The target is RimI, an enzyme that acetylates ribosomal protein S18, and the sequence used here may cover just one domain of it: MKMNIEPMNYDGAKQISKWIYKEPYSIYSMDGSENCISELLNGTYFLVSDEENNIIGYYCFGESAQVPVENKFGVYNCKDIIDIGLGIKPNLCGQGIGLEFLSNGLNFANNKLSVKRIRLTVAAFNQRAIKVYKSAGFEKINSFVRISETEEVEFWVMLK

The binder is a 63-residue minibinder, which starts as: MRFITLAPGEKVLKILRKELKTDPDSGKEYYDVDYLFQDKNGEIYLLNNELFDPEQYEEIFLN

Structure prediction before any mutation:
């Protein structure tokens, strides 16, 4: 499948901001707000589409791809490493395109950003995504837990 | 240069593990720390294997 990558645009941001993921992945859903759309348009997000102009997903790079607490004190700030965030359109999740989608984003980062090492953060329960990341050569290098009144969510930090 | 300190509303709730280590290449000492952290919004995180030079450690954990 050919995947076209372009800077995020308003129509893409508006659509993506309304995406709803099924449980247990609802933590990845956005809220459709103007703040959400403004984040998607902040210059770090990229729209991914097929040749028929159907949205497949998005990538983001750098600070927008980081969980803020993960990088709070700057100990992860290595200039040879970039953080990647990514999202596949909900109805395309689980259809076997995960590795191809990830590889397309990694190639883009290598070719356009000239960074050798790529890092990501993933919820530990998301074994589907973790399998894809391991297949692409990512390894777990750390973890942390977010603790709220209703749940504890473990996150893995992975590096390629 | 950034100031490495706790922001208003942030706090370290508990140090779970602290280990003083030496970088074999540079000979410099650093702390490897597991701790509970609360952000300005009240969210609590269990953070593992975060590395601090001694000055950072003093500013964040010994204030």
């Amino acid at each position: 499948m050919k995947m076209n990558i372009e800077p995020m645009n308003y129509d893409g941001a508006k659509q993506i901001s309304k995406w709803i993921y099924k449980e247990p992945y609802s933590i990845y859903s956005m809220d459709g707000s103007e703040n959400c759309i403004s984040e998607l348009l902040n210059g770090t997000y990229f729209l991914v589409s097929d040749e028929e102009n159907n949205i497949i997903g998005y990538y983001c790079f750098g600070e927008s791809a980081q969980v803020p607490v993960e990088n709070k004190f700057g100990v992860y700030n290595c200039k040879d490493i970039i953080d990647i965030g990514l999202g596949i359109k909900p109805n395309l999740c689980g259809q076997g395109i995960g590795l191809e989608f990830l590889s397309n984003g990694l190639n883009f980062a290598n070719n356009k950003l000239s960074v050798k090492r790529i890092r990501l953060t993933v919820a530990a329960f998301n074994q589907r995504a973790i399998k894809v990341y391991k297949s692409a050569g990512f390894e777990k290098i750390n973890s942390f837990v977010r603790i709220s009144e209703t749940e504890e969510v473990e996150f893995w930090v992975m590096l390629k | 240069m950034r100031f490495i300190t706790l922001a208003p509303g942030e706090k370290v709730l508990k140090i779970l593990r602290k280990e003083l280590k030496t970088d074999p290449d540079s000979g410099k000492e650093y702390y490897d720390v597991d701790y509970l952290f609360q952000d300005k919004n009240g969210e609590i995180y269990l953070l593992n294997n975060e590395l601090f030079d001694p000055e950072q450690y003093e500013e964040i954990f010994l204030n």

The site has two parts. One is a helical stretch of the target carrying Val69, Asn71, Lys72 and Phe73. The other is a target strand running from Asn142 to Ile147, which pairs with the binder's third strand through backbone hydrogen bonds.

All structures and effects here come from computation, and none has been confirmed by experiment. Each step mutates the baseline, meaning the best design so far, and is compared with it.

What happens with Leu47Arg? Leu47, in the binder's third strand, lies against the target's Val69 and Phe144. Predicted affinity falls sharply, and the mutation is dropped. The variant cannot be placed reliably on the target, but the likely trouble is a long, charged side chain forced between nonpolar groups.

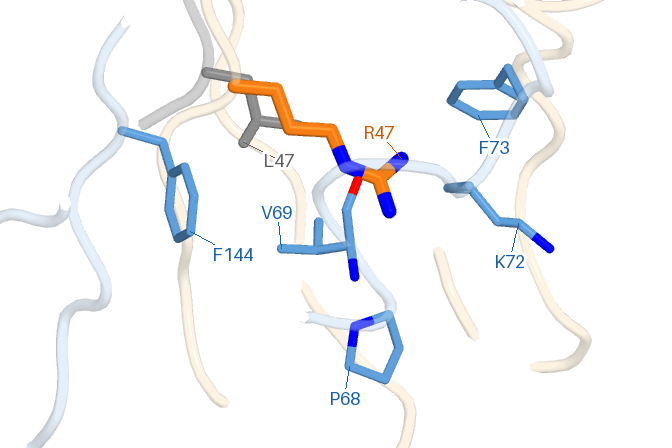
Leu47Arg, laid onto the earlier pose near Val69 and Phe144, with the old side chain gray, the new one orange and target residues blue. Throughout, dashed lines are the polar contacts of just the one model drawn; the text goes by what most predictions agree on, which may be fewer bonds.

How does Thr5Trp + Leu6Ile fare? Both sit in a binder loop, where Thr5 grazes the target's Lys72 and Phe73 and Leu6 rests on Phe73. The pair ranks lower and is set aside. Its pose is uncertain, and either the bulky indole or the earlier branching of isoleucine could be responsible.

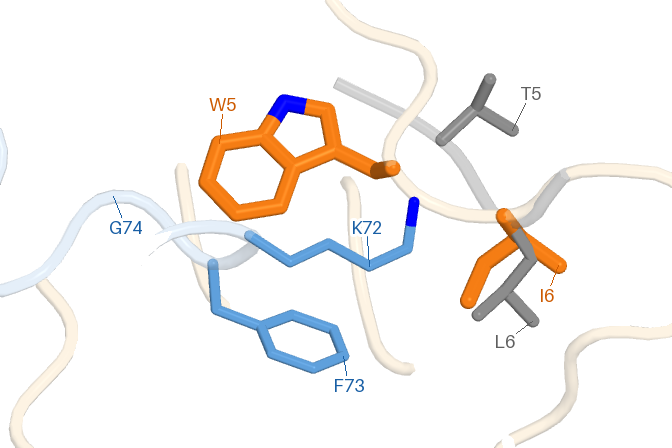
Thr5Trp + Leu6Ile beside the target's Lys72, Phe73 and Gly74.

What does Tyr45Phe do? Tyr45, in the third strand, touches the target's Val69, Phe144 and Arg146. The change is predicted to be harmless, though with no gain the baseline stays. Phenylalanine keeps Phe144 and Arg146 and loses Val69, which suggests that the ring matters more than the hydroxyl.

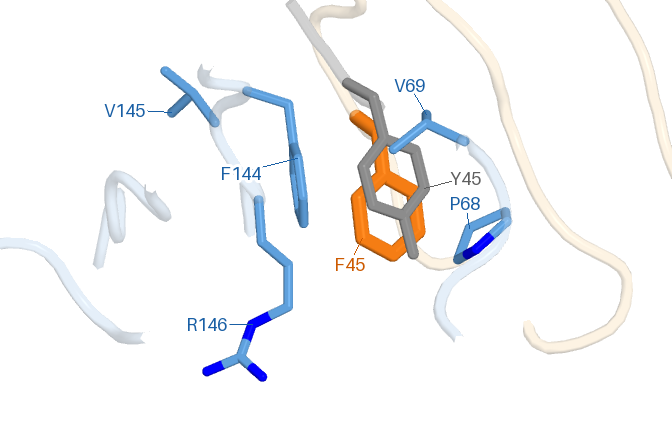
Tyr45Phe with the target's Val69, Phe144 and Arg146.

What comes of Arg2Phe + Glu10Arg? These are binder loop residues: Arg2 brushes the target's Gly74 and Asn77, while Glu10 lies against Lys72 and forms a salt bridge with it. The combination is predicted to weaken binding and is not kept. No dependable pose emerges. A positive charge facing Lys72 is a plausible cause, but the phenylalanine may contribute too.

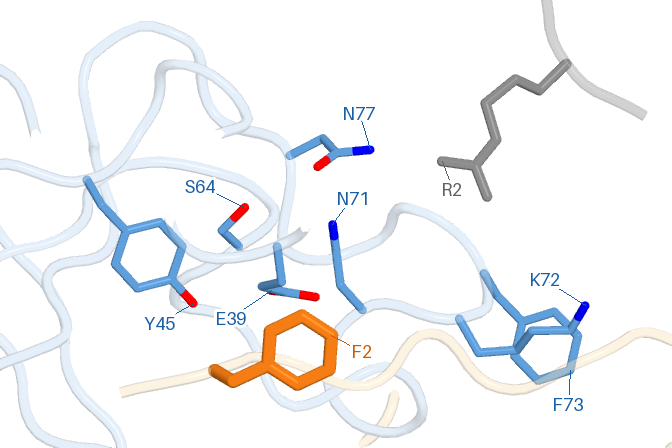
The Arg2Phe mutation, laid onto the earlier pose near the target's Asn71, Lys72, Phe73 and Asn77.

How does the design respond to Glu50Gln? Glu50, in the third strand, only skims the target's Val69 and Glu70. Predicted affinity holds about level, so the baseline stands. The neutral amide settles against Phe73 while the binder's Leu6 loses touch with that ring, so one contact may simply offset the other.

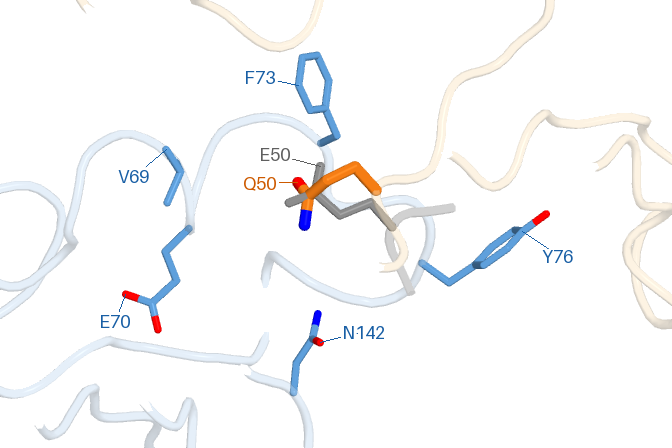
Glu50Gln near the target's Val69, Glu70 and Phe73.

What is the effect of Asn48Tyr? Asn48, also in the third strand, hydrogen-bonds through its backbone to the target's Asn142. The mutation is predicted to be tolerated, without displacing the baseline. Tyrosine keeps that bond and lays its ring against Phe144 and Val145, yet the added contact brings no clear benefit.

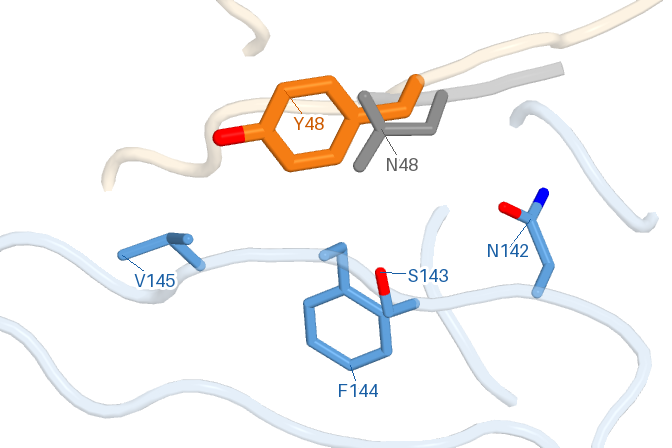
Asn48Tyr along the target strand from Asn142 to Val145.

What about Glu43Ser? This third-strand glutamate has only glancing contact with the target's Arg146 and Ile147. The variant ranks about the same and is not adopted. Serine just reaches Ile147, and the acid was apparently gaining little from the nearby arginine.

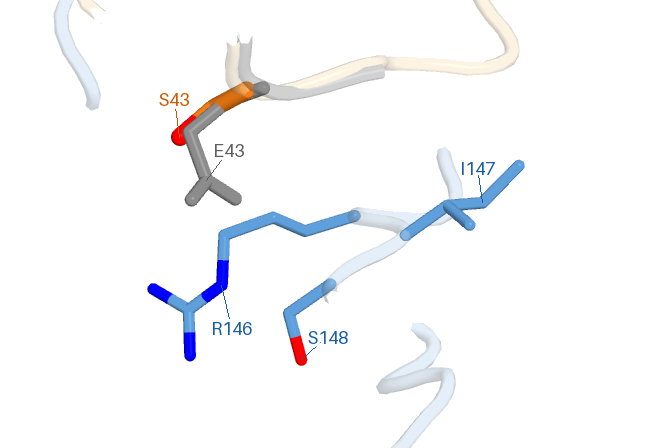
Glu43Ser beside the target's Arg146, Ile147 and Ser148.

Where does Leu46Phe + Ile60Thr lead? Leu46 pairs backbone to backbone with the target's Val145 and leans on its side chain, while Ile60, in the binder's helix, touches Phe73. Together the mutations are predicted to be severely damaging, and they are discarded. The pose is too uncertain to read. A rigid ring might crowd the paired strands, or threonine might be too polar for Phe73.

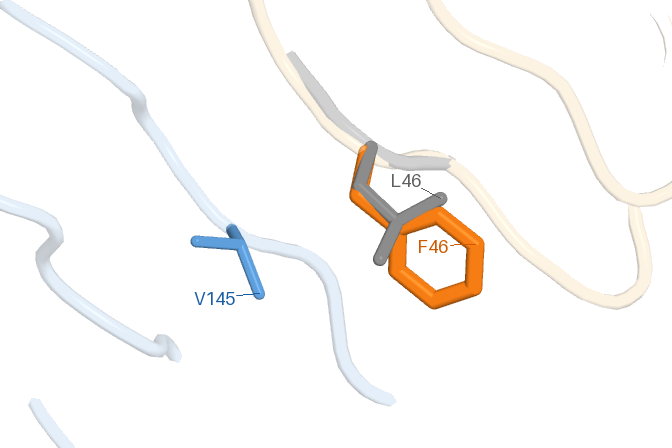
The Leu46Phe mutation, laid onto the earlier pose next to the target's Val145.

What does Ile4Val bring? Ile4 reaches from a binder loop to the target's Phe73. Predicted affinity is essentially unchanged, as is the baseline. Valine still meets the ring, so a slightly shorter branched side chain seems sufficient.

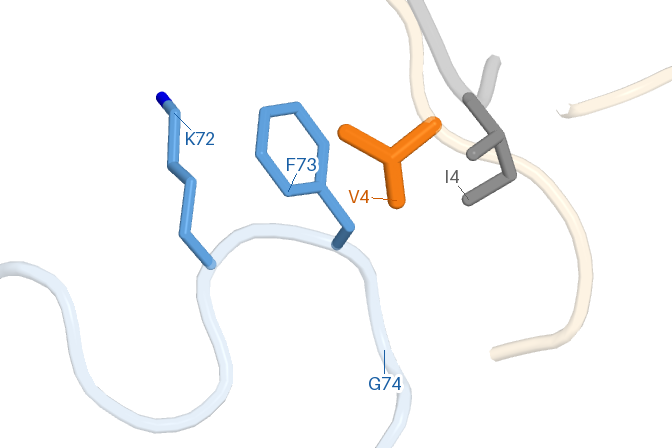
Ile4Val with the target's Lys72, Phe73 and Gly74.

And what of Ile44Val? Ile44, in the third strand, shares backbone hydrogen bonding and side-chain contact with the target's Ile147. This swap is predicted to be harmless, and the baseline is retained. Both interactions survive, probably because valine is also nonpolar and branched at the beta carbon, a shape that suits strands.

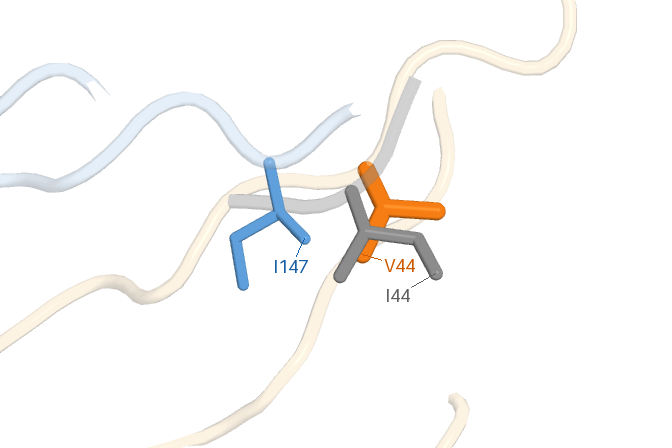
Ile44Val opposite the target's Ile147.

How does Thr5Tyr turn out? The loop threonine lies at the fringe of the target's Lys72 and Phe73. The mutation is predicted to be harmful and is rejected. It leaves no trustworthy pose to inspect. Since the pair containing Thr5Trp also ranks lower, large aromatics may fit this loop position poorly.

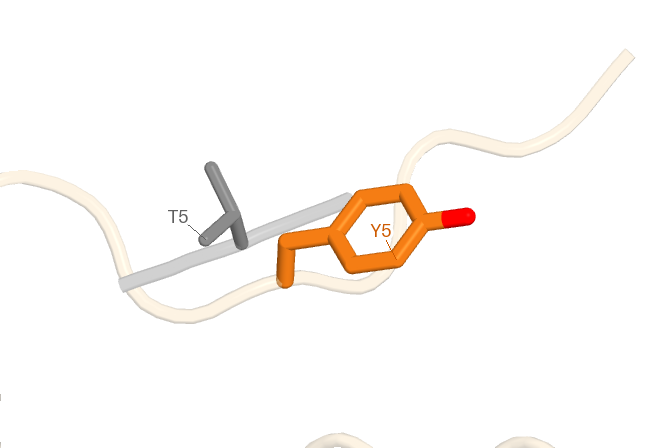
Thr5Tyr, with no target residue close enough to be drawn.

What follows from Arg2Ile + Ile60Ala? The binder's Arg2 lightly touches the target's Gly74 and Asn77, and Ile60 sits against Phe73. Predicted affinity falls, so neither is carried forward. The binder's placement is again unreliable. Every variant that replaces Arg2 or Ile60 has ranked lower, but always with a second mutation present, so neither position can be blamed alone.

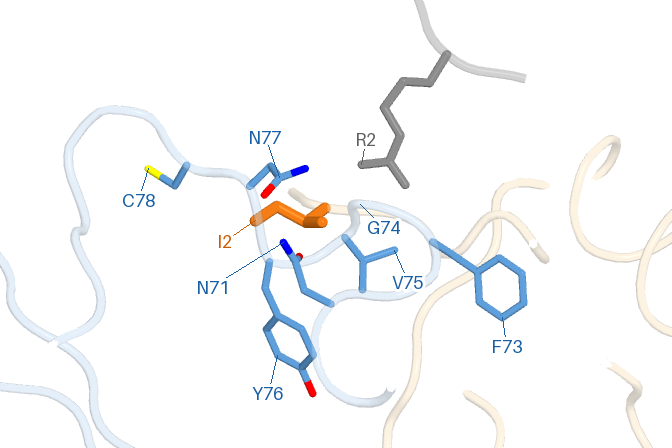
The Arg2Ile mutation, laid onto the earlier pose near the target's Asn71, Gly74 and Asn77.

What happens with Glu43Ile? The third-strand glutamate hardly engages the target's Arg146 and Ile147. The mutation is predicted to strengthen binding and enters the baseline. Isoleucine nestles against Arg146 and Ser148. It favors strand geometry and can cover the hydrocarbon stem of the arginine, which may explain a gain that serine does not deliver.

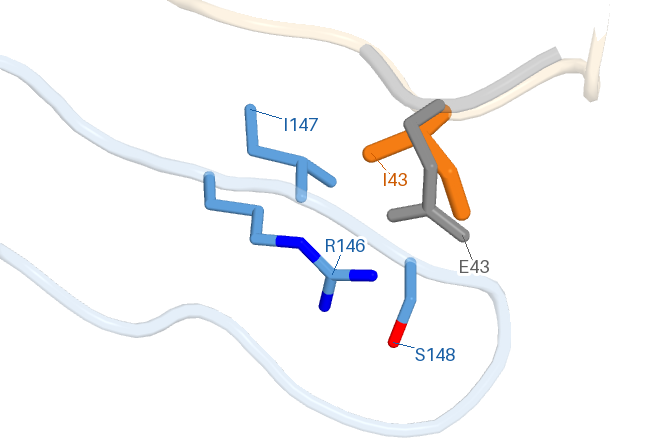
Glu43Ile beside the target's Arg146, Ile147 and Ser148.

What does Glu50Lys do? In this baseline the binder's Glu50 grazes the target's Val69, Glu70 and Phe73. The variant ranks lower and is left behind. The pose shifts, leaving lysine only faintly in touch with Val75. The binder's Thr5, Leu47 and Asn49 gain contacts with Lys72, but Ile4 and Leu6 come off Phe73 and Ile43 leaves Ser148. Those losses presumably outweigh the gains.

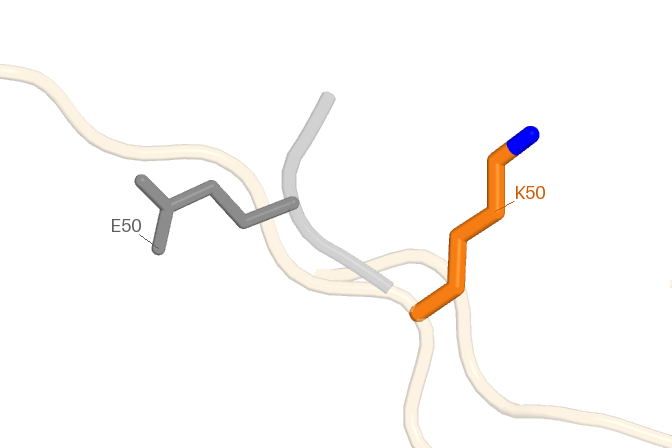
Glu50Lys, with the old binder laid onto the new pose and no target residue near enough to be drawn.

How does Ile43Tyr compare? The binder's Ile43 rests against the target's Arg146 and Ser148. Predicted affinity drops, and isoleucine stays. Tyrosine touches the same residues, so the contacts do not explain the difference. A compact, branched side chain may simply fit better than a broad ring.

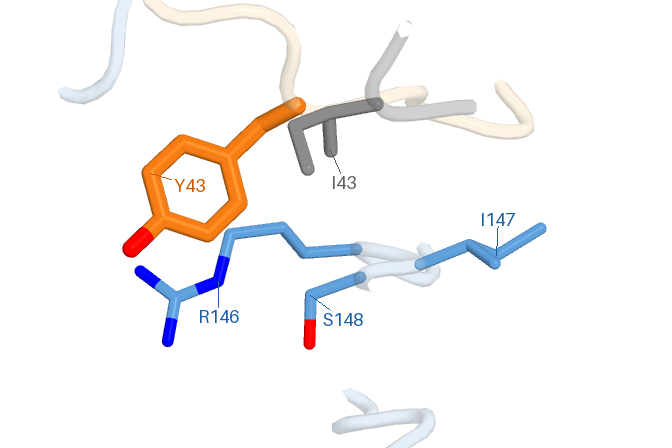
Ile43Tyr with the target's Arg146, Ile147 and Ser148.

What is the result of Tyr35Phe? Tyr35, in the binder's second strand, makes only marginal contact with the target's Phe73. Predicted affinity rises sharply, and the mutation joins Glu43Ile in the baseline. Phe35 now sits against Phe73. Elsewhere, the binder's Arg2 gains hydrogen bonds to the backbone of Asn71 and Lys72, and the backbone of Thr5 bonds to Lys72. Removing a hydroxyl that is costly to bury probably lets the rings meet and the neighboring loop settle onto the target.

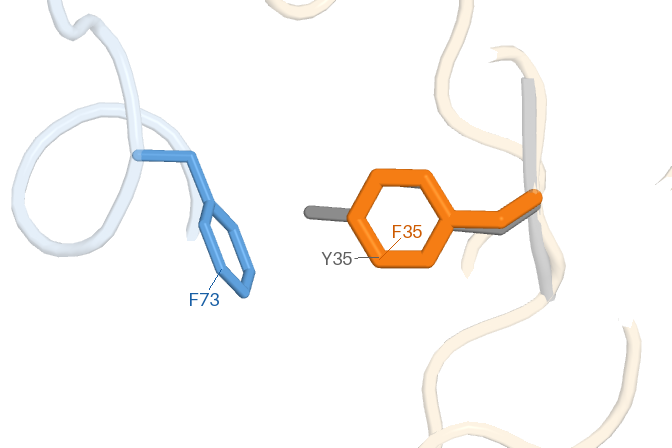
Tyr35Phe next to the target's Phe73.

What comes of Glu10Ser? The binder's Glu10 lies along the target's Lys72 and forms a salt bridge with it. The mutation is predicted to be highly damaging, so glutamate remains. Serine makes no lasting contact with the target. Lys72 also loses its hydrogen bonds with the binder's Arg2 and Thr5 and its contact with Phe37, while Arg2 ends up near the target's like-charged Arg119. The salt bridge appears to organize this whole corner, which also fits the lower rank of the pair containing Glu10Arg.

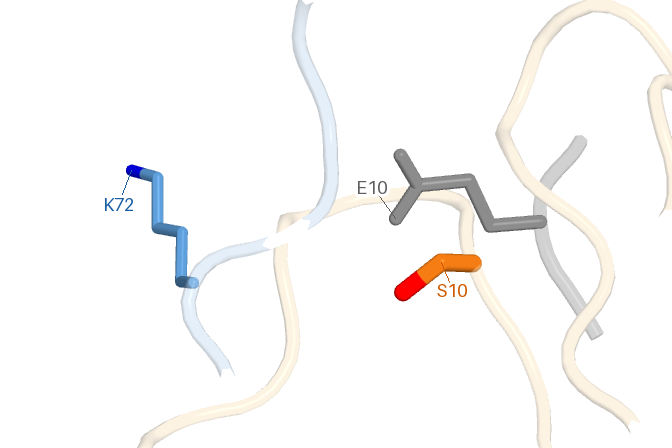
Glu10Ser facing the target's Lys72.

How does Leu46Lys + Asn48Tyr fare? In the third strand, Leu46 pairs with and touches the target's Val145, while Asn48 hydrogen-bonds to Asn142 and to the backbone of Ser143. The pair is predicted to be advantageous, and both join the baseline. Lys46 preserves the pairing and the Val145 contact, likely using its hydrocarbon stem. Tyr48 keeps the backbone bond to Asn142 and trades the Ser143 bond for contact with Ser143 and Phe144, while the binder's Ile60 slips off Phe73. Asn48Tyr alone makes no clear difference on the earlier baseline, but the surroundings have since changed, so neither mutation can take sole credit.

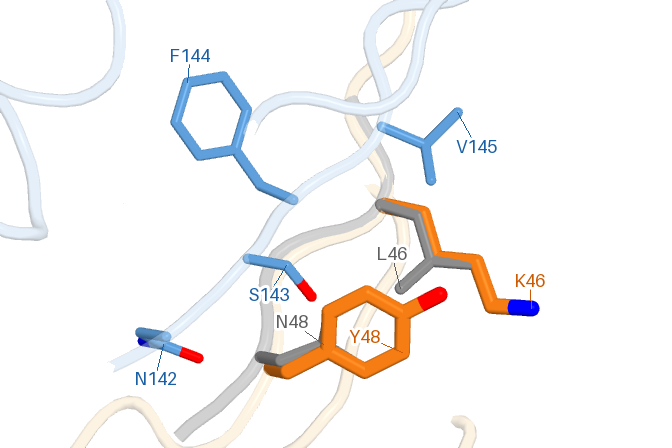
Leu46Lys + Asn48Tyr along the target strand from Asn142 to Val145.

What does Glu50Lys do on this baseline? The binder's Glu50 now rests against the target's Phe73. This time the mutation is predicted to be tolerated, with no gain, and it is not kept. Lysine holds on to Phe73 and adds a salt bridge to Glu70, but the binder's Arg2 loses its bonds to Asn71 and Lys72, and Leu47 loses Phe144. These changes may cancel out, and they show that one mutation can behave differently in different backgrounds.

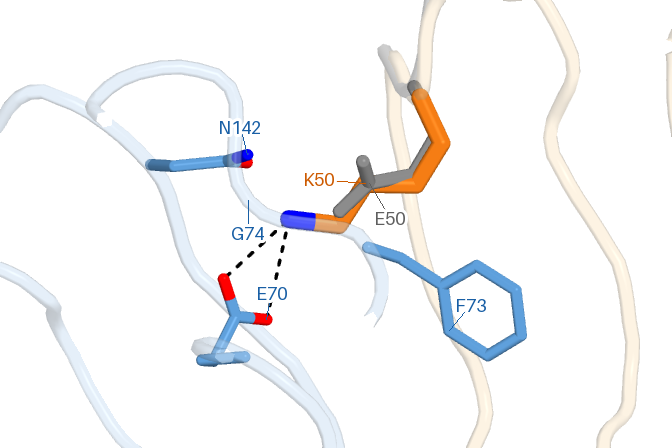
Glu50Lys near the target's Glu70 and Phe73.

The best design overall carries Tyr35Phe + Glu43Ile + Leu46Lys + Asn48Tyr. It ranks far higher than the starting design, with a confidently predicted interface, and its sequence is: MRFITLAPGEKVLKILRKELKTDPDSGKEYYDVDFLFQDKNGIIYKLYNELFDPEQYEEIFLN

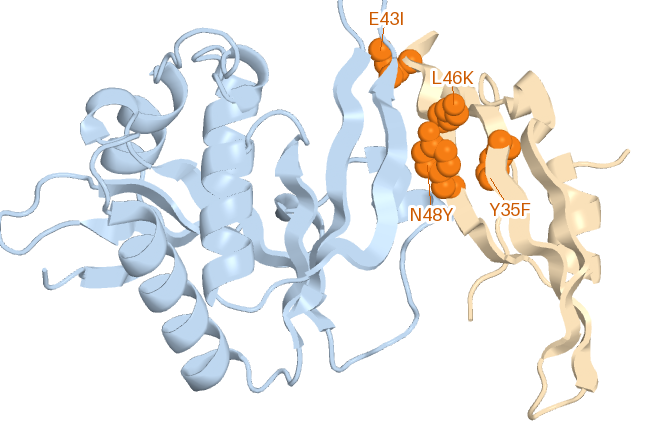
The final complex, with the target pale blue, the binder pale orange and the side chains that differ from the start as orange spheres.

What, then, does this target want from a binder? The predictions favor a strand that pairs with the target's Asn142 to Ile147 through binder positions 44, 46 and 48. Along it, they favor isoleucine at 43, a branched nonpolar residue at 44, an aromatic ring at 45, and leucine at 47 to bridge Val69 and Phe144. Lysine at 46 and tyrosine at 48 are favored as a pair.

At the helical stretch, the predictions favor nonpolar cover for the target's Phe73, supplied by the binder's Ile4, Phe37, Leu47, Phe52 and Phe35, the source of the largest predicted gain. They also favor glutamate at 10 to hold the target's Lys72, alongside hydrogen bonds from the binder's Arg2 and Thr5.

The clearest things to avoid, by these predictions, are arginine at 47, loss of the acid at 10, and tyrosine at 5, 35 or 43. Replacing Arg2, shrinking Ile60, or introducing Leu6Ile or Leu46Phe looks risky, though the evidence comes only from paired mutations. Neither glutamine nor lysine improves on glutamate at 50, even when the modelled complex gains a salt bridge.